Side-chain edits in a minibinder against a molybdopterin dinucleotide-binding domain

The target is a molybdopterin dinucleotide-binding domain-containing protein from the Asgard group.

Target sequence: MVTIMSEPIDVLEVILTTGRTIEQGITLAGIKISEEAREATGVCFMDPRDMDKLRLVANQNIEVRTTVGKIVVQAKESKDAPHEGIIFIPLGIYANWIIPTGKAGIGVPRFKGVKATIRKTKKSVPKVEDLIAKLLVVKNKEK

Starting minibinder sequence: EDLHFNPEQLLIFIFQTFVDDYEQNPKLLPLFQRLVSEFTPEELREFREMFADYFARNGTDPELQRYFEELIRNQ

The predicted pose of the binder on its target:
């Protein structure tokens, strides 16, 4: 009897959310270096059941993809479960990289989730400096 | 390519990320300065308008104001 899904999936469809964490609030009170920003915001909090579907354990990396891009972040187990099918990336450059925002959304709290897919990856979470360097390449192609 | 922004979305992304992270990452300021140095005059004017509008809606923050002034200082 194998009608129960015992096999892992390669790609998980989810709703991506973002927002400010308690950890970011503490960090905002002081001077922060770019590596602390990567460690604090280059992460994705997942429901344990979603992690099981992908055969993820904490601190393994995932690629999160939306209509506007993809980014590699480190998976973390959410302490606010259950929220199966919903992931959370803290407010910052990693979340902004893949969340579509129009001019009207500037300064407005990010409240609705967006559709995303997740897959496990061996790629590293990019350094913030490397993300900025990619923007320079994109900007220069625009010219 | 892992970023699919049109030019306006790219400008909005840079603005949004700067205001989200400025308090946490003063080391990022030189990197943002390099991005802003590639702005056209029209993009720089729009960027300044975004900040003016942001402050009008959210109130000014002296620390953000200082970083913004430093961000555009060489423009």
């Amino acid at each position: 009897m194998v009608t129960i899904m015992s096999e892992p999936i390669d790609v998980l469809e989810v709703i991506l959310t973002t927002g400010r964490t308690i950890e970011q609030g503490i960090t905002l009170a002081g001077i922060k270096i770019s590596e602390e920003a990567r460690e604090a915001t280059g992460v994705c909090f997942m429901d344990p059941r979603d992690m099981d579907k992908l055969r993820l354990v904490a601190n393994q990396n995932i690629e999160v993809r939306t209509t506007v891009g993809k980014i590699v972040v480190q998976a973390k187990e959410s302490k606010d479960a259950p929220h199966e099918g919903i992931i959370f990336i803290p407010l910052g450059i990693y979340a902004n990289w893949i969340i579509p925002t129009g001019k009207a959304g500037i300064g407005v709290p990010r409240f609705k989730g967006v559709k995303a897919t997740i897959r496990k990856t061996k790629k590293s979470v990019p350094k913030v400096e490397d993300l900025i360097a990619k923007l320079l390449v994109v900007k220069n192609k625009e010219k | 390519e892992d970023l699919h922004f049109n030019p306006e979305q790219l400008l909005i992304f840079i603005f949004q990320t700067f205001v989200d992270d400025y308090e946490q990452n003063p080391k990022l300021l030189p990197l943002f300065q390099r991005l802003v140095s590639e702005f056209t005059p029209e993009e720089l004017r729009e960027f300044r308008e975004m900040f003016a509008d942001y402050f009008a809606r959210n109130g000014t923050d002296p620390e953000l104001q200082r970083y913004f002034e430093e961000l555009i200082r060489n423009q």

Every structure and every effect on binding described here is a computational prediction, not a measurement.

The first trial puts asparagine in place of Asp2 and phenylalanine in place of Leu28. The binder bearing them is predicted to stick far worse than the starting design, which remains the template, the best design so far. Asp2, in the opening loop, pairs its backbone with target Lys70, and Leu28 in helix 2 touches target Val128. The variant cannot be placed reliably, so neither edit can be singled out.

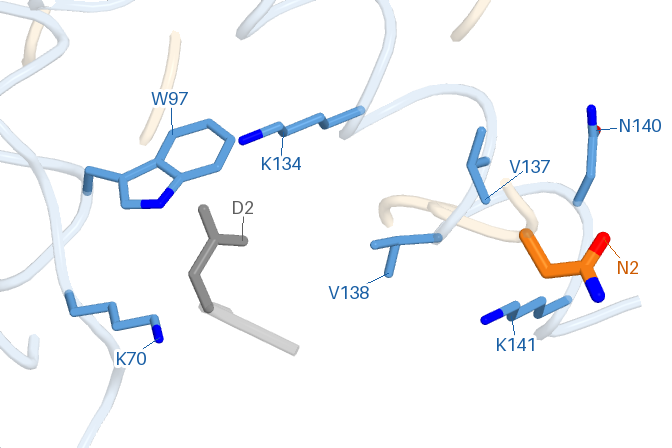
Asparagine (orange) in place of Asp2 (gray), overlaid on the template pose near target Lys70, Trp97 and Lys134 (blue). Throughout, dashed lines are the polar contacts of just the one model drawn; only those that persist from model to model count as bonds in the text.

Once tyrosine stands in place of Phe13, isoleucine of Gln16, lysine of Asp21 and valine of Leu31, the predicted interaction is severely undermined. In the template, Phe13 of helix 1 lies among target Ile93, Asn96, Trp97 and Leu135. Burying a hydroxyl in that largely nonpolar patch may be costly, but no dependable pose is available to check this.

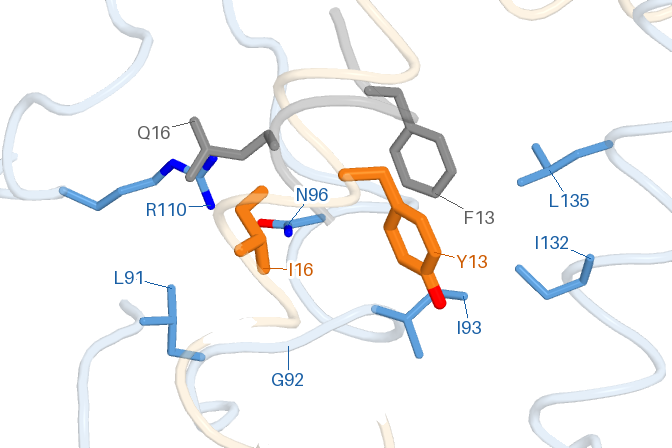
Tyrosine in place of Phe13 and isoleucine of Gln16, overlaid near target Ile93, Asn96 and Arg110.

The variant with lysine in place of Leu3, methionine of Gln24, tyrosine of Phe39 and arginine of Glu43 is predicted to perform far worse than the template. Its position is uncertain, but positive charges replace both a leucine resting on target Trp97 and an acid paired with target Lys139, plausibly spoiling both contacts.

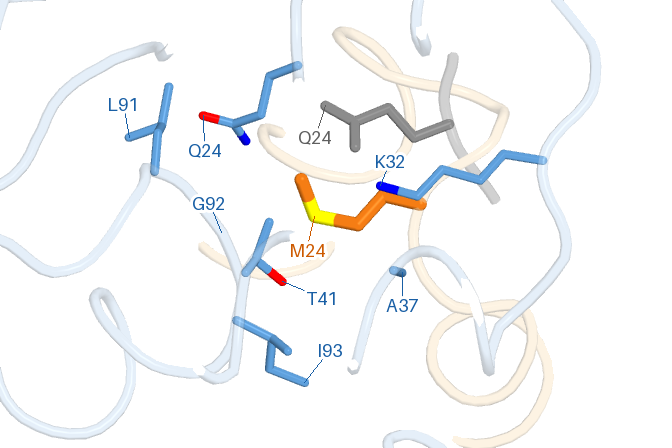
Methionine in place of binder Gln24, overlaid near target Lys32, Ala37 and Thr41.

In this model, tryptophan in place of Glu1 and tyrosine in place of Arg57 appear to leave the binder much worse at binding. Glu1 has no lasting partner, whereas Arg57 in helix 3 hydrogen-bonds to the backbone of target Ile106. Losing that flexible donor may matter, although the new contacts are unresolved.

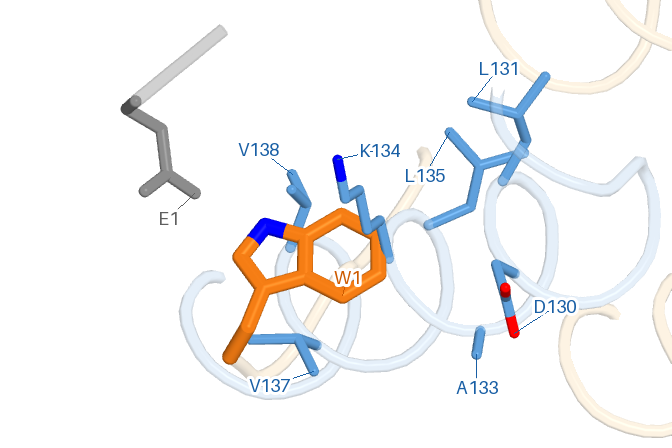
Tryptophan in place of Glu1, overlaid near target Lys134, Val137 and Val138.

Binding is next examined with alanine in place of Leu10, threonine of Pro26, arginine of Lys27 and glutamine of Glu43, and the computed result is a large loss. No clear pose emerges. Alanine is probably too short to reach target Leu135 and Lys139 as Leu10 does, and neutral glutamine cannot keep the salt bridge to that lysine.

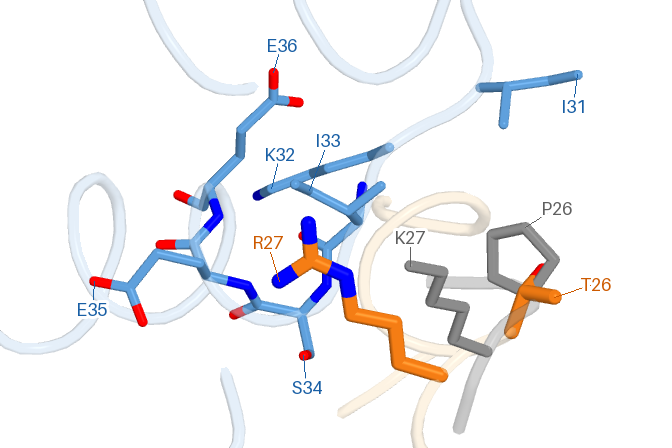
Arginine in place of Lys27 and threonine of Pro26, overlaid near target Lys32, Ile33 and Glu35.

With alanine in place of Asp2, isoleucine of Gln9, tyrosine of Gln24 and glutamine of Glu38, the variant is predicted to bind far less strongly than the template. The edits remove two acids, one lying against target Lys70 and one paired with target Lys143. Weaker charge attraction is a possible cause, but the complex is too uncertain to tell.

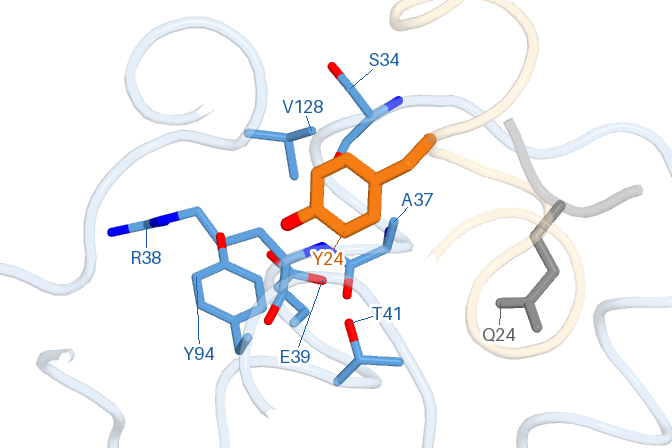
Tyrosine in place of binder Gln24, overlaid near target Ala37, Arg38 and Thr41.

The binder bearing alanine in place of Ile12, asparagine of Gln16, glutamate of Gln24 and serine of Asn25 is expected to stick far worse than the template. Ile12 nestles against a target loop at Thr101, Gly102, Lys103 and Ile106. Alanine would cover less of it, though without a trustworthy pose the cause stays open.

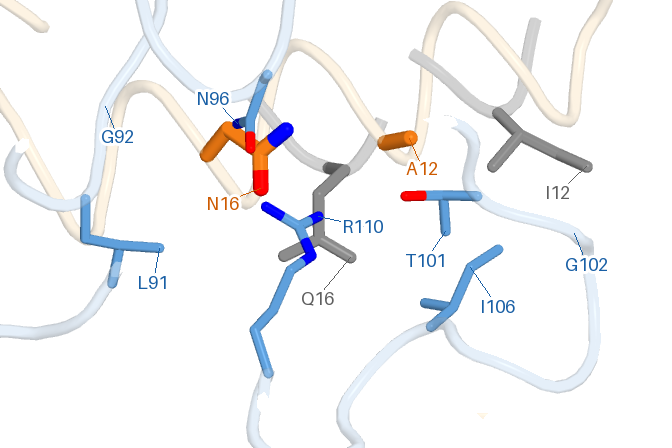
Asparagine in place of Gln16 and alanine of Ile12, overlaid near target Thr101, Ile106 and Arg110.

Once leucine stands in place of Phe13, tyrosine of both Asp21 and Leu28, and isoleucine of Leu35, the predicted interaction is strengthened, and this variant becomes the template. In a shifted pose, Tyr21 keeps the hydrogen bond to the backbone of target Ile93 and extends its packing to Ile93 and Val128. Binder Tyr28 reaches beyond target Val128 to Glu129 and Ile132. Since the binder's Leu13 and Ile35 touch less than their predecessors, the two rings covering nonpolar surface are the likelier source of the gain, but no edit is isolated.

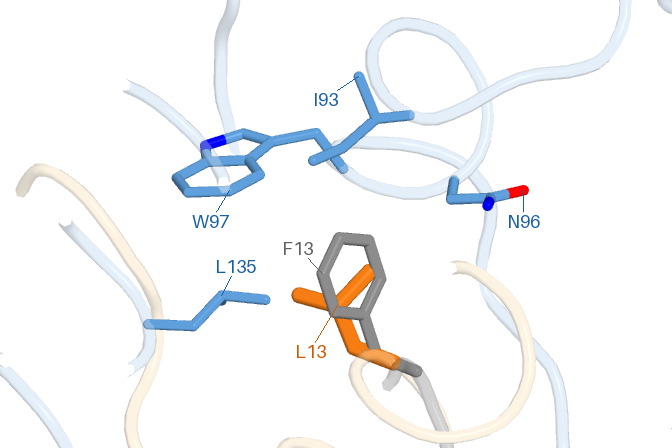
Leucine in place of Phe13, with target Ile93, Asn96, Trp97 and Leu135.

The variant with phenylalanine in place of Leu13, glycine of Gln24, tryptophan of Phe32 and glutamate of Tyr54 is predicted to perform worse than the new template. The larger residues at 13 and 32 reach target Thr101 and Leu135 respectively, but the binder moves and its Tyr21 loses its hydrogen bond. Glu54 also abandons target Ile106 and Gly107. The added bulk seems not to repay these losses.

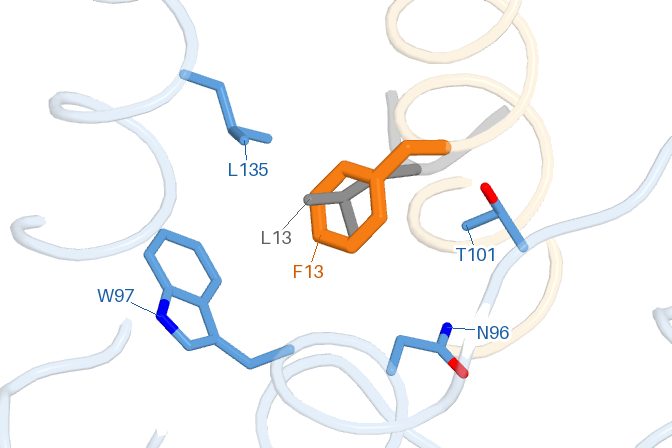
Phenylalanine in place of Leu13, with target Asn96, Trp97, Thr101 and Leu135.

In this model, phenylalanine in place of both Leu3 and Tyr28, with aspartate in place of both Phe5 and Thr17, appears to weaken binding. The contacts explain little: Phe28 keeps the tyrosine's partners, and Asp17 gains a hydrogen bond to target Asn96. A charge beside nonpolar target Ile93 may be costly, as may the lost salt bridge between binder Glu38 and target Lys143.

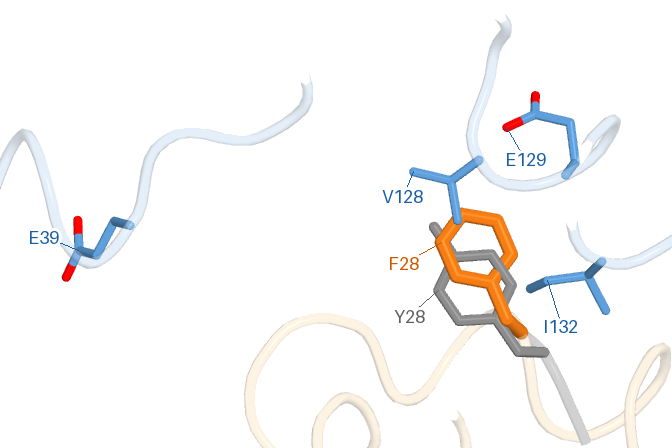
Phenylalanine in place of Tyr28, with target Val128, Glu129 and Ile132.

Binding is then examined with glutamine in place of Asp20, and the computed result is a gain over the template, so the edit is carried forward. Either side chain hydrogen-bonds from helix 1 to target Asn96. Elsewhere, binder Ile35 gains target Leu135, while binder Leu31 leaves target Glu129. The gain belongs to this single edit, perhaps because a neutral amide makes the same bond while shedding water more cheaply than a carboxylate.

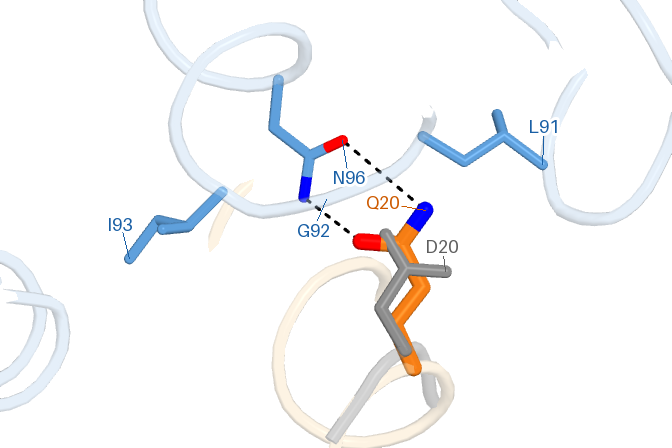
Glutamine in place of Asp20, with target Leu91, Gly92, Ile93 and Asn96.

With tryptophan in place of Ile14 and valine in place of Phe32, the variant is predicted to bind far less strongly than the template. Trp14 adds target Ile132 to its contact with Leu135, and binder Val32 still touches that isoleucine. However, the pose changes and the binder's Tyr21 and Tyr28 both leave target Val128. Moving bulk from helix 2 to helix 1 may lever them away.

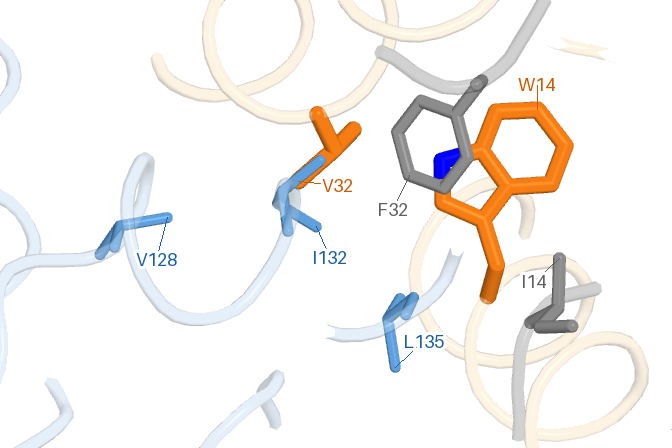
Tryptophan in place of Ile14 and valine of Phe32, with target Val128, Ile132 and Leu135.

The binder bearing arginine in place of Glu1 and lysine in place of Tyr28 is expected to stick far worse than the template. Lys28 forms a salt bridge with target Glu39, to which the template's tyrosine hydrogen-bonds, but gives up target Val128. Position 1 leaves target Lys70 and brings a positive charge near target Lys134. Repulsion and lost ring packing probably outweigh the new ion pair.

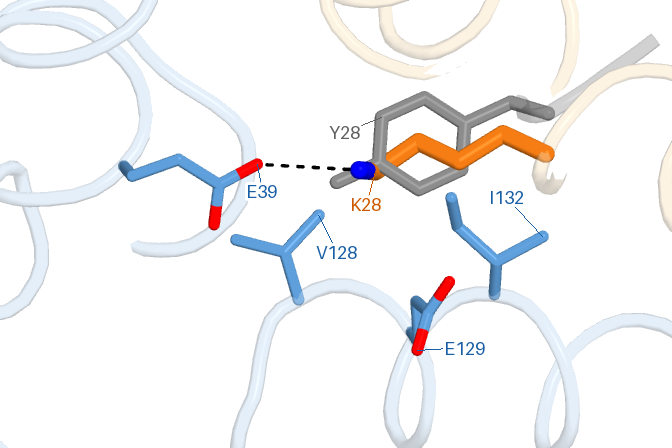
Lysine in place of Tyr28, with target Glu39, Val128, Glu129 and Ile132.

Once lysine stands in place of Leu3, tyrosine of Phe39, glutamine of Glu46 and glutamate of Arg57, the predicted interaction is badly undermined. Tyr39 still meets target Lys139, but Lys3 only grazes target Trp97, whose ring presumably prefers a nonpolar neighbour. In helix 3, position 46 loses its salt bridge to target Lys103, and position 57 its bond to the backbone of target Ile106.

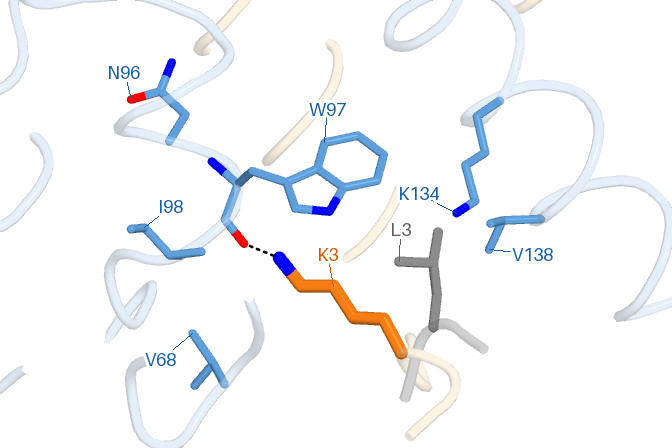
Lysine in place of Leu3, with target Val68, Trp97 and Val138.

The variant with alanine in place of Gln9, asparagine of Glu38, and phenylalanine of both Met50 and Arg57 is predicted to perform far worse than the template. The new rings spread over the target loop from Lys103 to Val108, and binder Asn38 hydrogen-bonds to target Asn140. These additions apparently cannot replace the salt bridge to target Lys143 and the arginine's hydrogen bond, although the size of the loss is not obvious from the contacts.

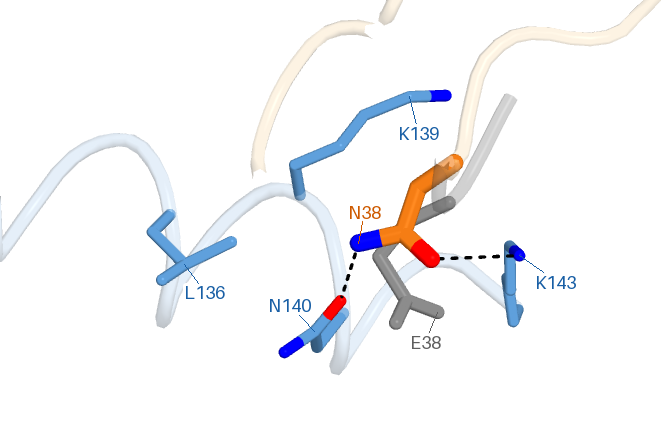
Asparagine in place of Glu38, with target Lys139, Asn140 and Lys143.

In this model, glutamate in place of Lys27 appears to leave the binder about as good at binding, and the template is retained. The lysine, in helix 2, pairs with target Glu35 and Glu39, whereas the glutamate turns to target Arg38. Because this target helix offers both charges, either sign seems able to find a partner.

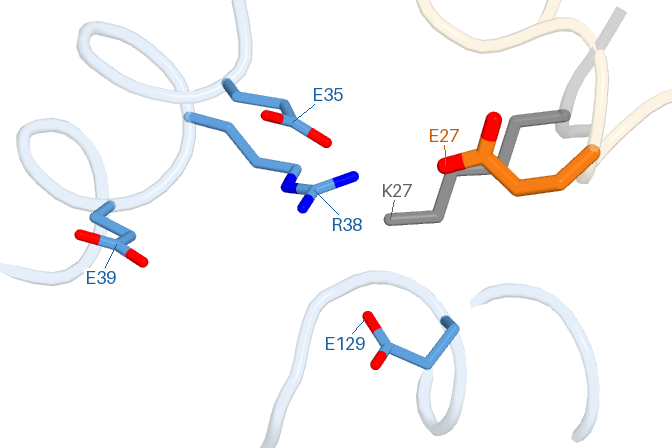
Glutamate in place of Lys27, with target Glu35, Arg38 and Glu39.

Binding is examined with phenylalanine in place of Ile35, valine of Glu38, lysine of Glu43 and methionine of Tyr54, and the computed result is a large loss. The binder resettles, with position 35 trading target Leu135 and Leu136 for Ile93 and Ile132. The salt bridges to target Lys139 and Lys143 vanish, and binder Met54 lacks the tyrosine's contact with target Ile106. Both the displacement and the removal of acids facing a lysine-rich stretch may contribute.

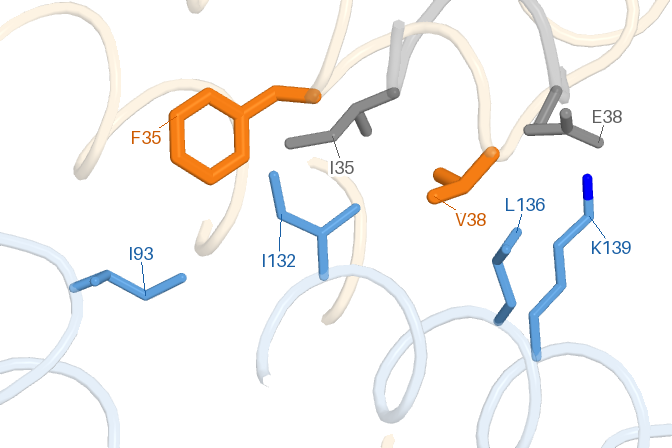
Valine in place of Glu38 and phenylalanine of Ile35, with the old binder overlaid on the new pose near target Ile132, Leu136 and Lys139.

With methionine in place of Phe5 and asparagine in place of Gln16, the variant is predicted to bind more strongly than the template, and replaces it. Met5 touches target Val68 as well as Trp97, while binder Asn16 exchanges packing against target Asn96 for a hydrogen bond to the target backbone at Gly107. Binder Asp2 gains backbone hydrogen bonds with target Lys70 and Trp97 and a salt bridge to Lys134, though some packing on target Lys103 and Leu135 is lost. Flexible methionine may let the opening loop settle, but the two edits cannot be separated. Asn16 also appeared in an earlier, much weaker variant, so a losing combination need not condemn each member.

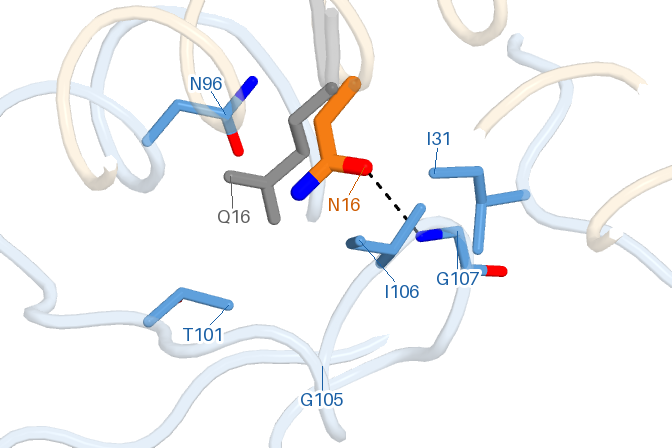
Asparagine in place of Gln16, with target Asn96, Ile106 and Gly107.

The binder bearing tyrosine in place of His4, asparagine of Met5, arginine of Leu10 and phenylalanine of Asn58 is expected to stick far worse than the template. Arg10 pairs with target Glu142 and Phe58 finds target Val108, but the opening loop slips. Binder Leu3 takes over position 4's backbone pairing with target Val68, Asn5 leaves target Val68 and Trp97, and binder Asp2 loses its hydrogen bonds and salt bridge. The loop's alignment appears to matter more than the added contacts.

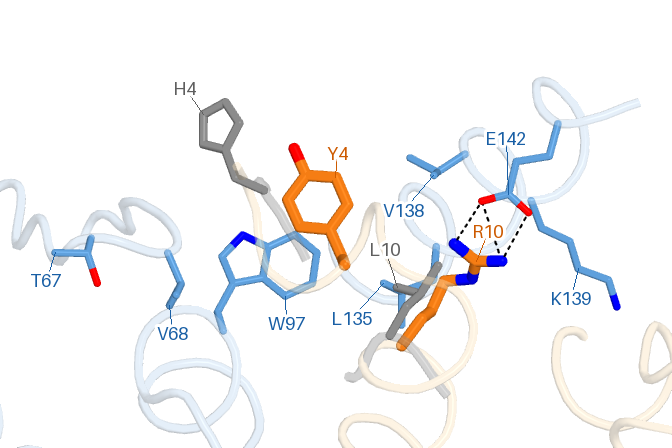
Arginine in place of Leu10 and tyrosine of His4, with target Val68, Trp97, Leu135 and Glu142.

The best design overall carries Met5, Leu13, Asn16, Gln20, Tyr21, Tyr28 and Ile35, and is predicted to bind far better than the starting design, through a confidently modelled interface.

Final sequence: EDLHMNPEQLLILIFNTFVQYYEQNPKYLPLFQRIVSEFTPEELREFREMFADYFARNGTDPELQRYFEELIRNQ

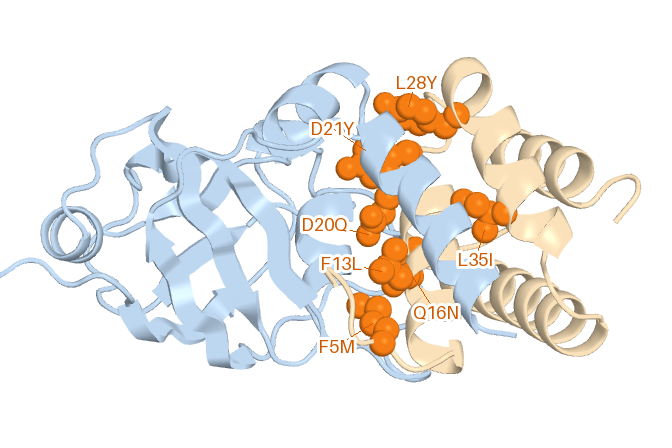
The whole final complex, with the target pale blue, the binder pale orange and side chains that differ from the start as orange spheres.

The predictions favor a binder that covers the target's nonpolar surface with side chains of fitting size. Tyrosines at binder positions 21 and 28 span target Ile93, Val128 and Ile132, while aliphatic residues at 13 and 35 meet target Trp97, Leu135 and Leu136. Binder Ile12 lies along the target loop around Ile106. In the opening loop, the favored arrangement has nonpolar residues at 3 and 5 against target Trp97, and the backbones of 2 and 4 paired with target Lys70 and Val68.

Around this core, the predictions favor neutral amides at binder positions 16 and 20, an arginine at 57 to bond with the target backbone, and acids at 2, 38 and 43 near the target's lysine-rich end. Position 27 accepts either charge. They disfavor combinations that put positive charge at 1, 3, 28 or 43, trim 10 or 12 to alanine, or add bulky rings at 14 or 35. Only the edits at 20 and 27 are tested alone, so the other preferences remain inferences from edits made together.